Designing a nanobody against a SnoaL-like domain-containing protein

The target, a SnoaL-like domain-containing protein: MTTQTQTMTTKEVADKLVGLCREGKFKEATESLYSDEIVSMEAGAPPGGSREAKGLKAVKEKGEWWEANHEVHSATVEGPLVAGSHFACTFKLDVTFKPQNRRFVMEEVAVYKVVDGKVVYEEFFYNM

The starting nanobody, numbered sequentially along its chain: EVQLVESGGGLVQAGGSLRLSCVASGIDIKYAFMAWYRQPPGNERDWVATIALSNTYYADSVKGRFTVSRDNAKNTLYLQMNSLEPEDTATYYCWDWGLDIWGQGTLVTVSS

The predicted pose of the binder on its target:
């Protein structure tokens, strides 16, 4: 129908995101797939702060914090599970938390919303 | 070993100003989520201010008077306290959220 725009479907975005994450290319996933208007929701917040981060700049800063404090030994990504404009996946990361030299496995469910070929919402679910 | 050491407390007249410091070792403060708390005499420890990356947050009682900041080169967290009031009298602590580690505290006394 259209002869111009390359707007990815929800499934195409989901497949690309999961594929990049399996390769450890988390920054590329954010740069290529996220809307500038992204809303990111974490399971917890610092005192006085919010679980919510608004905008791509805030999400990138959160990622830089995470990368500075963790060494990733391996990553497993299950999914995607796609329904309508949403998809979900799981992350299972074998990491070392550098400040304490503590090695453990992080497990979380991530849920994403896609609009116009871009991720506009993400929410992470994990034990605190 | 990670350590947080507060300093800069003292006696100050109401309306005055004071800057507290929290020197961190064993972590890079640039990548830490940190907060200031205070414990007034005979009371519970109350949250004062938080710095998380480029975001700062303040308790209503200090908003507009206190500013949290950091100097990454000195690995030091600051609390600038202006327009001090007697109710600001407390022992002030810095705290690292991710590690749940506290400093030893520094006493601030605001006289009327």
């Amino acid at each position: 129908m259209t002869t111009q725009t390359q707007t990815m479907t929800t499934k195409e975005v989901a497949d690309k995101l999961v594929g990049l994450c399996r390769e450890g290319k988390f920054k590329e996933a954010t740069e290529s797939l996220y809307s500038d208007e992204i809303v990111s929701m974490e399971a917890g917040a610092p005192p006085g702060g919010s679980r919510e981060a608004k905008g791509l700049k805030a999400v990138k800063e959160k990622g830089e914090w995470w990368e500075a404090n963790h060494e990733v030994h391996s990553a497993t990504v299950e999914g995607p599970l796609v329904a309508g404009s949403h998809f979900a996946c799981t992350f299972k990361l074998d990491v070392t938390f550098k400040p304490q030299n503590r090695r453990f496995v992080m497990e979380e469910v991530a849920v994403y919303k896609v609009v116009d070929g871009k991720v506009v919402y993400e929410e992470f679910f994990y034990n605190m | 070993e990670v350590q947080l050491v507060e300093s800069g407390g003292g006696l100050v007249q109401a309306g005055g100003s004071l800057r507290l410091s929290c020197v961190a070792s064993g972590i890079d403060i640039k990548y830490a989520f940190m907060a200031w708390y205070r414990q007034p005499p005979g009371n519970e420890r109350d949250w004062v201010a938080t710095i998380a990356l480029s975001n700062t947050y303040y308790a209503d009682s200090v908003k507009g008077r206190f500013t949290v900041s950091r100097d990454n080169a000195k690995n030091t967290l600051y609390l600038q306290m202006n327009s001090l009031e007697p109710e600001d009298t407390a022992t002030y602590y810095c705290w690292d959220w991710g590690l749940d580690i506290w400093g030893q505290g520094t006493l601030v006394t605001v006289s009327s």

None of these binders was made or tested, so every structure and binding effect here is a prediction.

Design 1. The swap F33→Y, in the nanobody's CDR1, left predicted affinity about where it started and was not kept. Tyrosine lay against the target's P46 and W65 just as phenylalanine had, and its added hydroxyl found no evident partner.

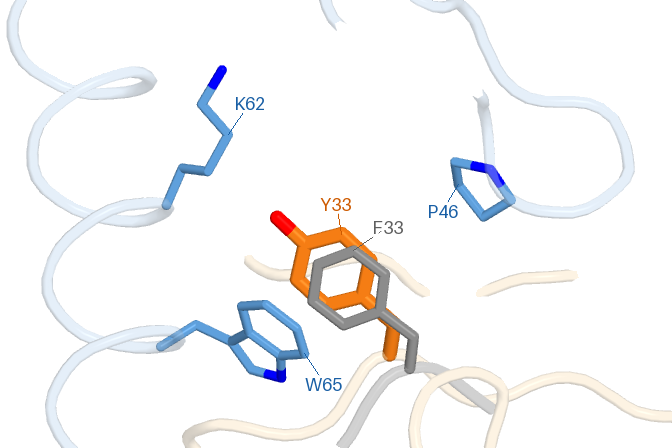
F33→Y beside target residues P46, K62 and W65, with the old side chain in gray, the new one in orange and the target's residues in blue. Only one of the repeated predictions is pictured each time, with dashes for its possible hydrogen bonds; only those that persist from model to model count as bonds in the text.

Design 2. With L53→R in CDR2, predicted affinity decreased. Leucine had rested against the target's E61, but arginine settled against target W65 instead of pairing with that glutamate. The neighboring binder residue, S54, also lost its hydrogen bond to E61, so the longer side chain probably disturbed the local fit.

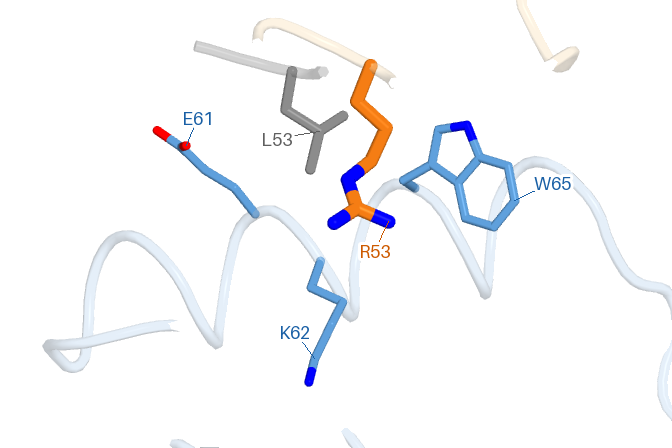
L53→R with target residues E61, K62 and W65.

Design 3. S54→Y, also in CDR2, scored below the starting design. Serine had hydrogen-bonded to the target's E61, whereas tyrosine only leaned against it. A short side chain seems better placed to offer that carboxylate a hydroxyl.

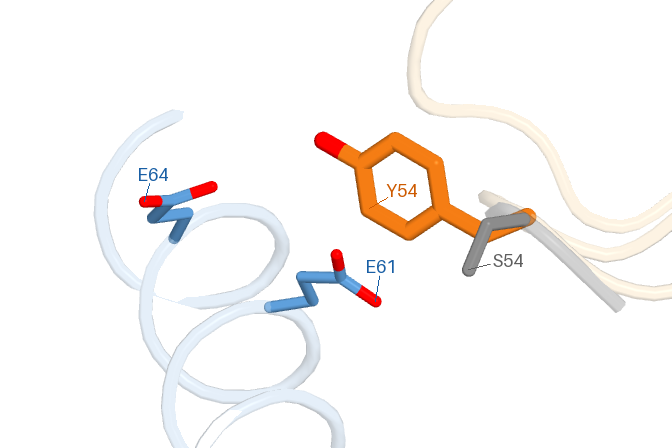
S54→Y with target residues E61 and E64.

Design 4. Y57→D in CDR2 was predicted to be very harmful. The tyrosine had covered the target's G48 and G49, and with aspartate the nanobody could no longer be placed reliably on the target. Glycines leave their backbone exposed, which suits a flat ring, and a small charged group is probably a poor substitute.

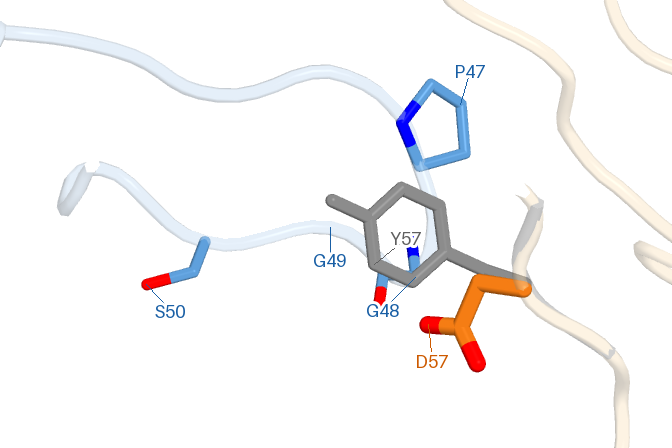
Y57→D laid onto the earlier design's pose, with target residues P47, G48, G49 and S50.

Design 5. Predicted affinity increased with L99→V in CDR3, and this design became the current lead. Leucine had touched the target's F97, P99 and Q100, while valine kept F97 and Q100 and let go of P99. The compact, branched side chain may sit more comfortably here, though the contacts alone do not explain the gain.

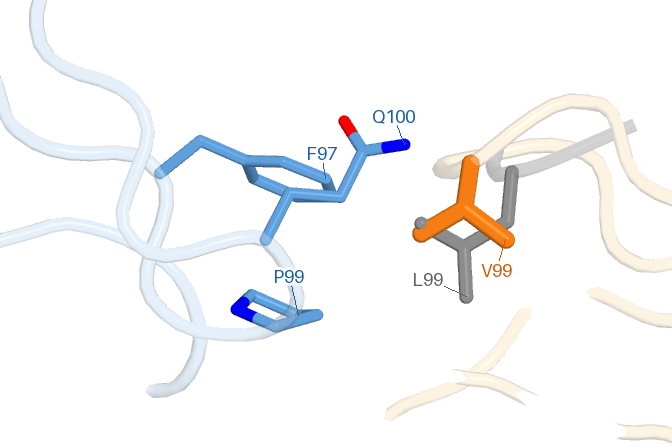
L99→V with target residues F97, P99 and Q100.

Design 6. A32→E in CDR1 and T50→S in CDR2 together scored far below the current lead. Alanine had just grazed the target's W65, and threonine had hydrogen-bonded to the backbone of target P47. The variant had no dependable binding pose. Crowding a charge against tryptophan could be costly, as could losing threonine's methyl group, but the effects cannot be separated.

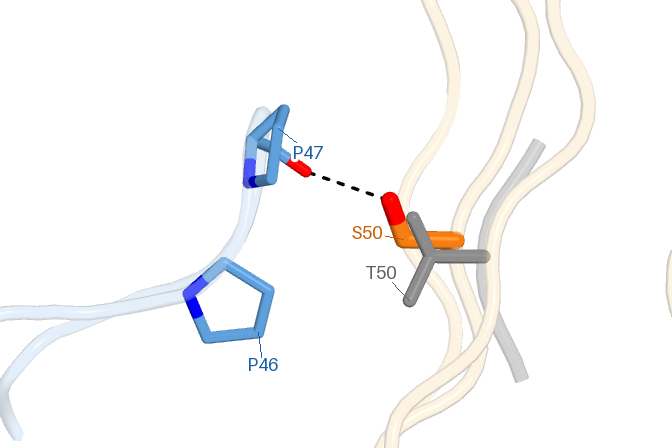
T50→S with target residues P46 and P47.

Design 7. G26→F in CDR1 was predicted to be harmless, but no improvement, and was set aside. Glycine had brushed the target's P99, and the new ring found no lasting contact. Binder F33 also lost touch with target W65, at no evident cost.

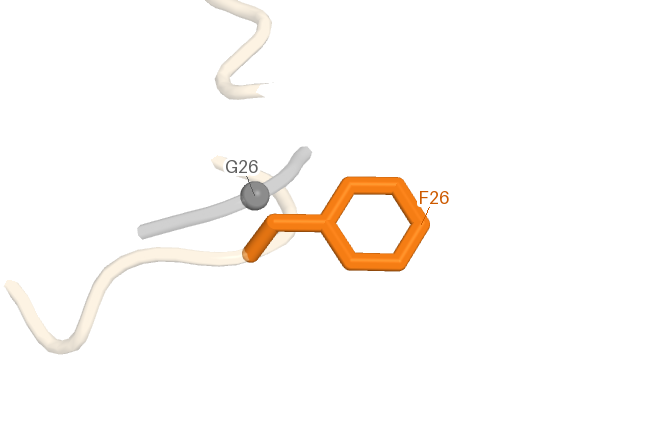
G26→F, with no target residue close enough to be drawn.

Design 8. F33→Y, this time in a nanobody carrying V99, scored above the current lead and was carried forward. As in design 1, both rings lay against the target's P46 and W65, so the contacts do not account for the different outcome. The benefit may depend on the rest of the binder, or partly reflect variation between predictions.

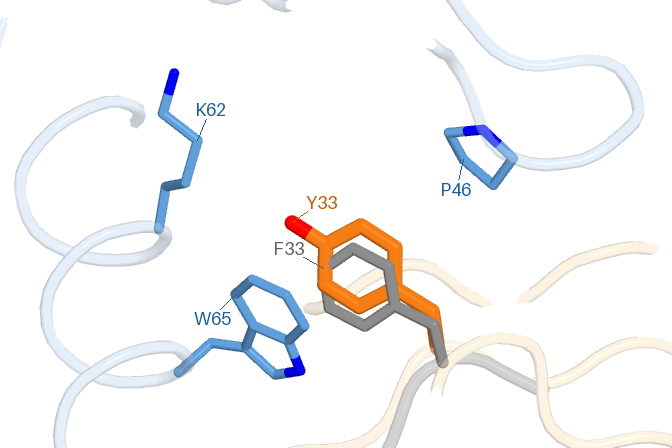
F33→Y with target residues P46, K62 and W65.

Design 9. Combining S54→R in CDR2 with W97→V in CDR3 decreased predicted affinity. Arginine replaced serine's hydrogen bond to target E61 with a salt bridge, but also came close to the like-charged target K57. Valine reached the target's P47, as did binder T50, yet gave up tryptophan's contact with target A45 and P46. Either charge repulsion or the loss of a broad ring could have outweighed the salt bridge.

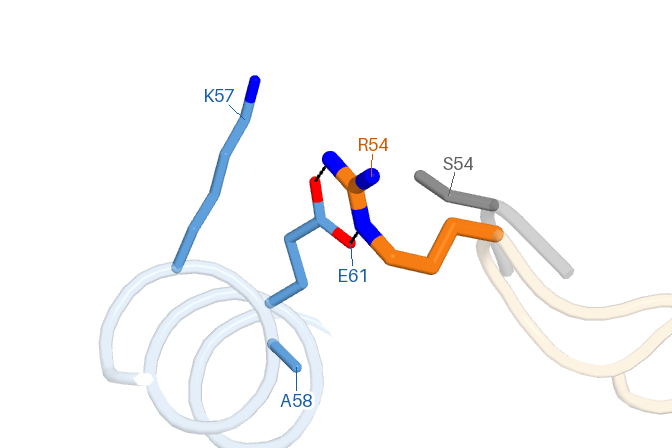
S54→R with target residues K57, A58 and E61.

Design 10. The pair Y33→Q in CDR1 and V99→L in CDR3 was predicted to be harmful. Glutamine lost the target's W65 and only skimmed its P46, while leucine kept target F97 but not Q100. Binder Y31 lost its backbone hydrogen bonds to target W65 and N69, along with its contact with A68. New contacts from binder Y31, T50 and L53, to target E61, P46 and K62 respectively, apparently did not compensate. Both swaps removed earlier gains, so neither can be singled out.

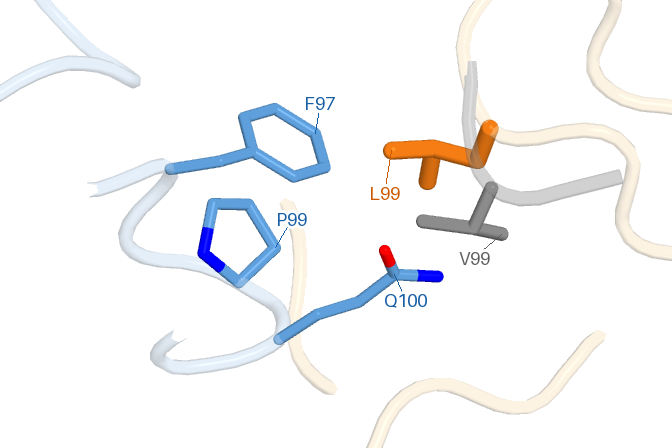
V99→L with target residues F97, P99 and Q100.

Design 11. Y33→H and V99→G, at the same positions, scored below the current lead. Histidine stayed against the target's W65 but lost P46. Glycine made a backbone hydrogen bond to target Q100 but had no side chain to cover F97, and binder W97 picked up target P47. Reduced nonpolar contact at either swapped position is a plausible cause.

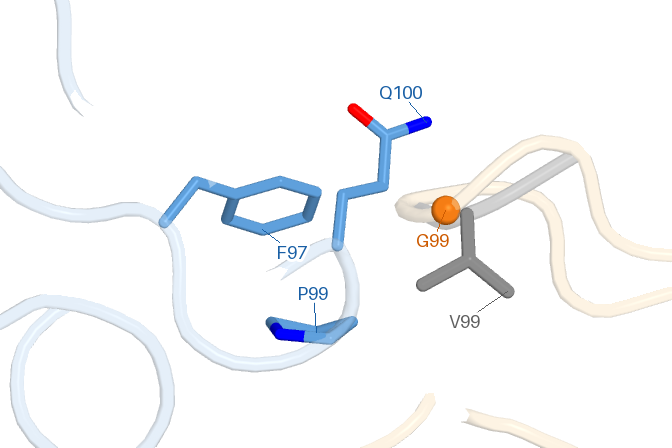
V99→G with target residues F97, P99 and Q100.

Design 12. M34→I in CDR1 together with G98→I in CDR3 was predicted to be helpful, and both swaps joined the current lead. Glycine had hardly reached the target's F97, whereas isoleucine nestled against both F97 and W65, aromatic partners well suited to a hydrocarbon side chain. Binder W97 also gained contact with target G44 and P47. Position 34 had no stable target contact before or after, which makes I98 the more obvious explanation, but neither swap was tried alone.

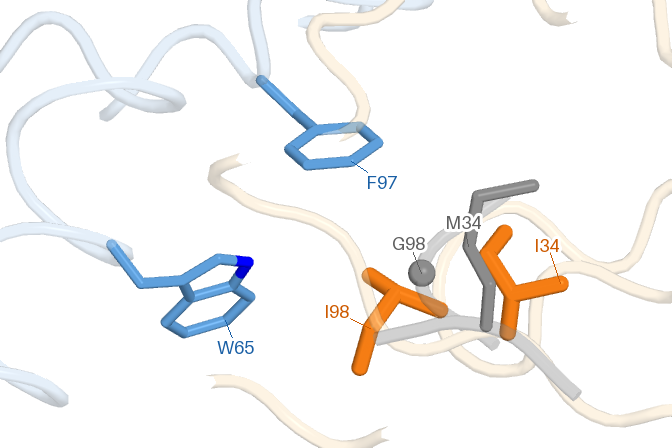
G98→I and M34→I, with target residues W65 and F97.

Design 13. Predicted affinity barely moved with D28→N in CDR1, and the swap was dropped. Neither side chain engaged the target consistently, which may be why removing the charge mattered so little. Binder L53 gained a contact with target K62 without apparent benefit.

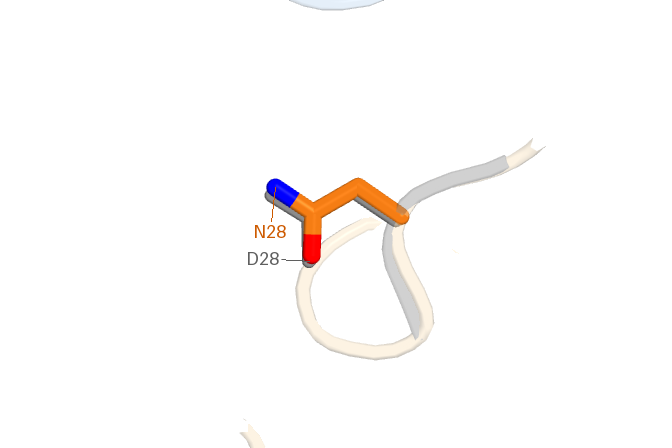
D28→N, with no target residue close enough to be drawn.

Design 14. T56→K in CDR2 scored about level with the current lead, which stayed in place. Neither threonine nor lysine held a contact with the target, so the added positive charge presumably had no partner there.

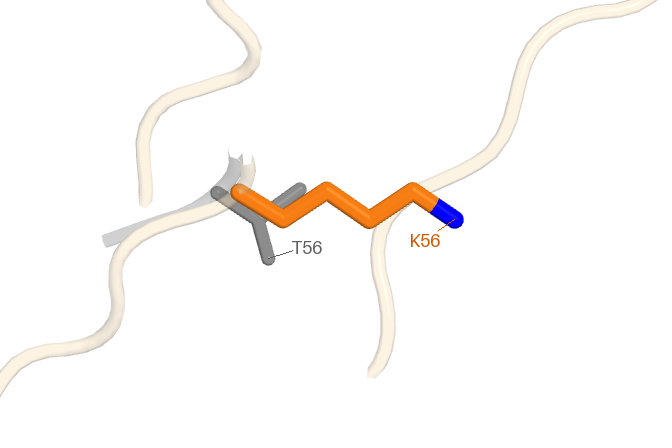
T56→K, with no target residue close enough to be drawn.

Design 15. L53→H in CDR2 brought a decrease in predicted affinity. Histidine kept leucine's contacts with target E61 and W65 and added K62, while binder V99 gained target P99. However, binder Y31 lost its backbone hydrogen bond to target N69, and binder Y33 came away from target P46. Like arginine earlier, histidine seems to have unsettled useful interactions nearby.

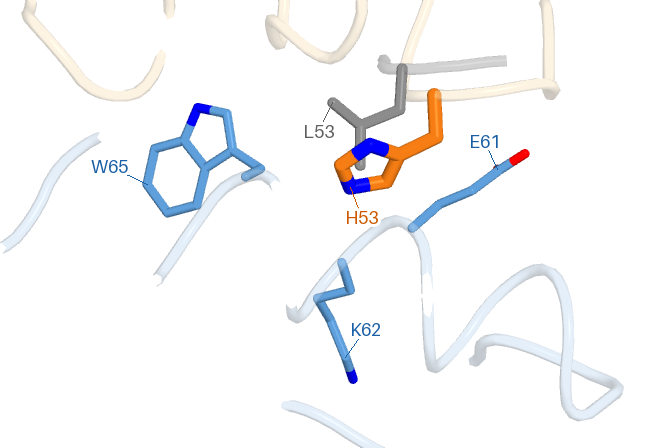
L53→H with target residues E61, K62 and W65.

Design 16. N55→S in CDR2 was predicted to be neutral and was not adopted. Neither small polar residue made a persistent contact with the target, consistent with the unchanged result.

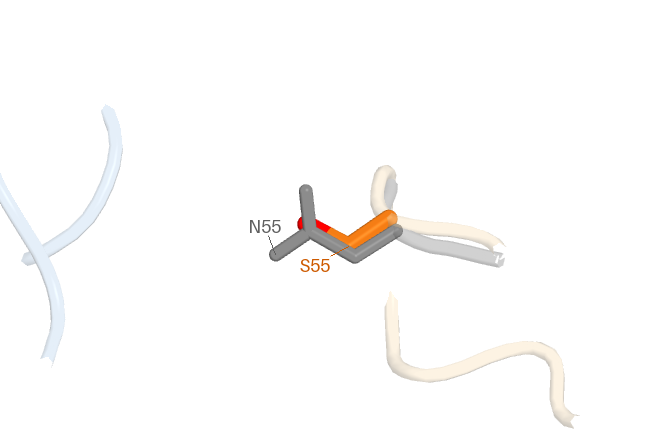
N55→S, with no target residue close enough to be drawn.

The best nanobody overall was design 12, carrying F33→Y, M34→I, G98→I and L99→V. Its interface was modelled with confidence, and its predicted affinity was far above that of the starting design.

Its sequence: EVQLVESGGGLVQAGGSLRLSCVASGIDIKYAYIAWYRQPPGNERDWVATIALSNTYYADSVKGRFTVSRDNAKNTLYLQMNSLEPEDTATYYCWDWIVDIWGQGTLVTVSS

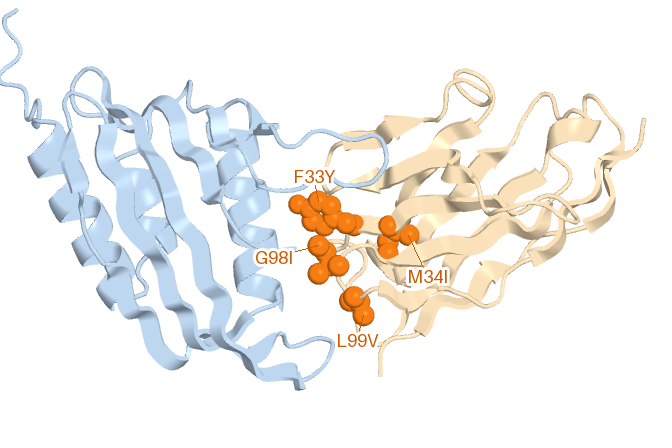
The whole final complex, with the target in pale blue, the binder in pale orange and the side chains that differ from the start as orange spheres.

For this target, the predictions favor aromatic cover for the proline- and glycine-rich loop from G44 to G49. The binder's Y33, Y37, W47, Y57, W95 and W97 supplied it, with T50 hydrogen-bonding to the backbone of target P47. Of these, Y57 had the clearest evidence from a lone swap.

Along the target's helix, they favor tyrosine at binder position 33 against W65, leucine at 53 beside E61 and W65, and a small hydrogen-bond donor, serine, at 54 for E61. Binder Y31, never swapped itself, lay along the same helix and bonded through its backbone to target W65 and N69. In CDR3, the preference is for branched nonpolar side chains: isoleucine at 98 against target W65 and F97, and valine at 99 against target F97 and Q100.

The predictions argue against aspartate at binder position 57, arginine or histidine at 53, and bulk at 54. More tentatively, since these swaps came in pairs, they discourage glutamate at 32, serine at 50 and smaller side chains at 33 or 97. The swaps at 26, 28, 55 and 56, which made no lasting target contact, offered little predicted gain or loss.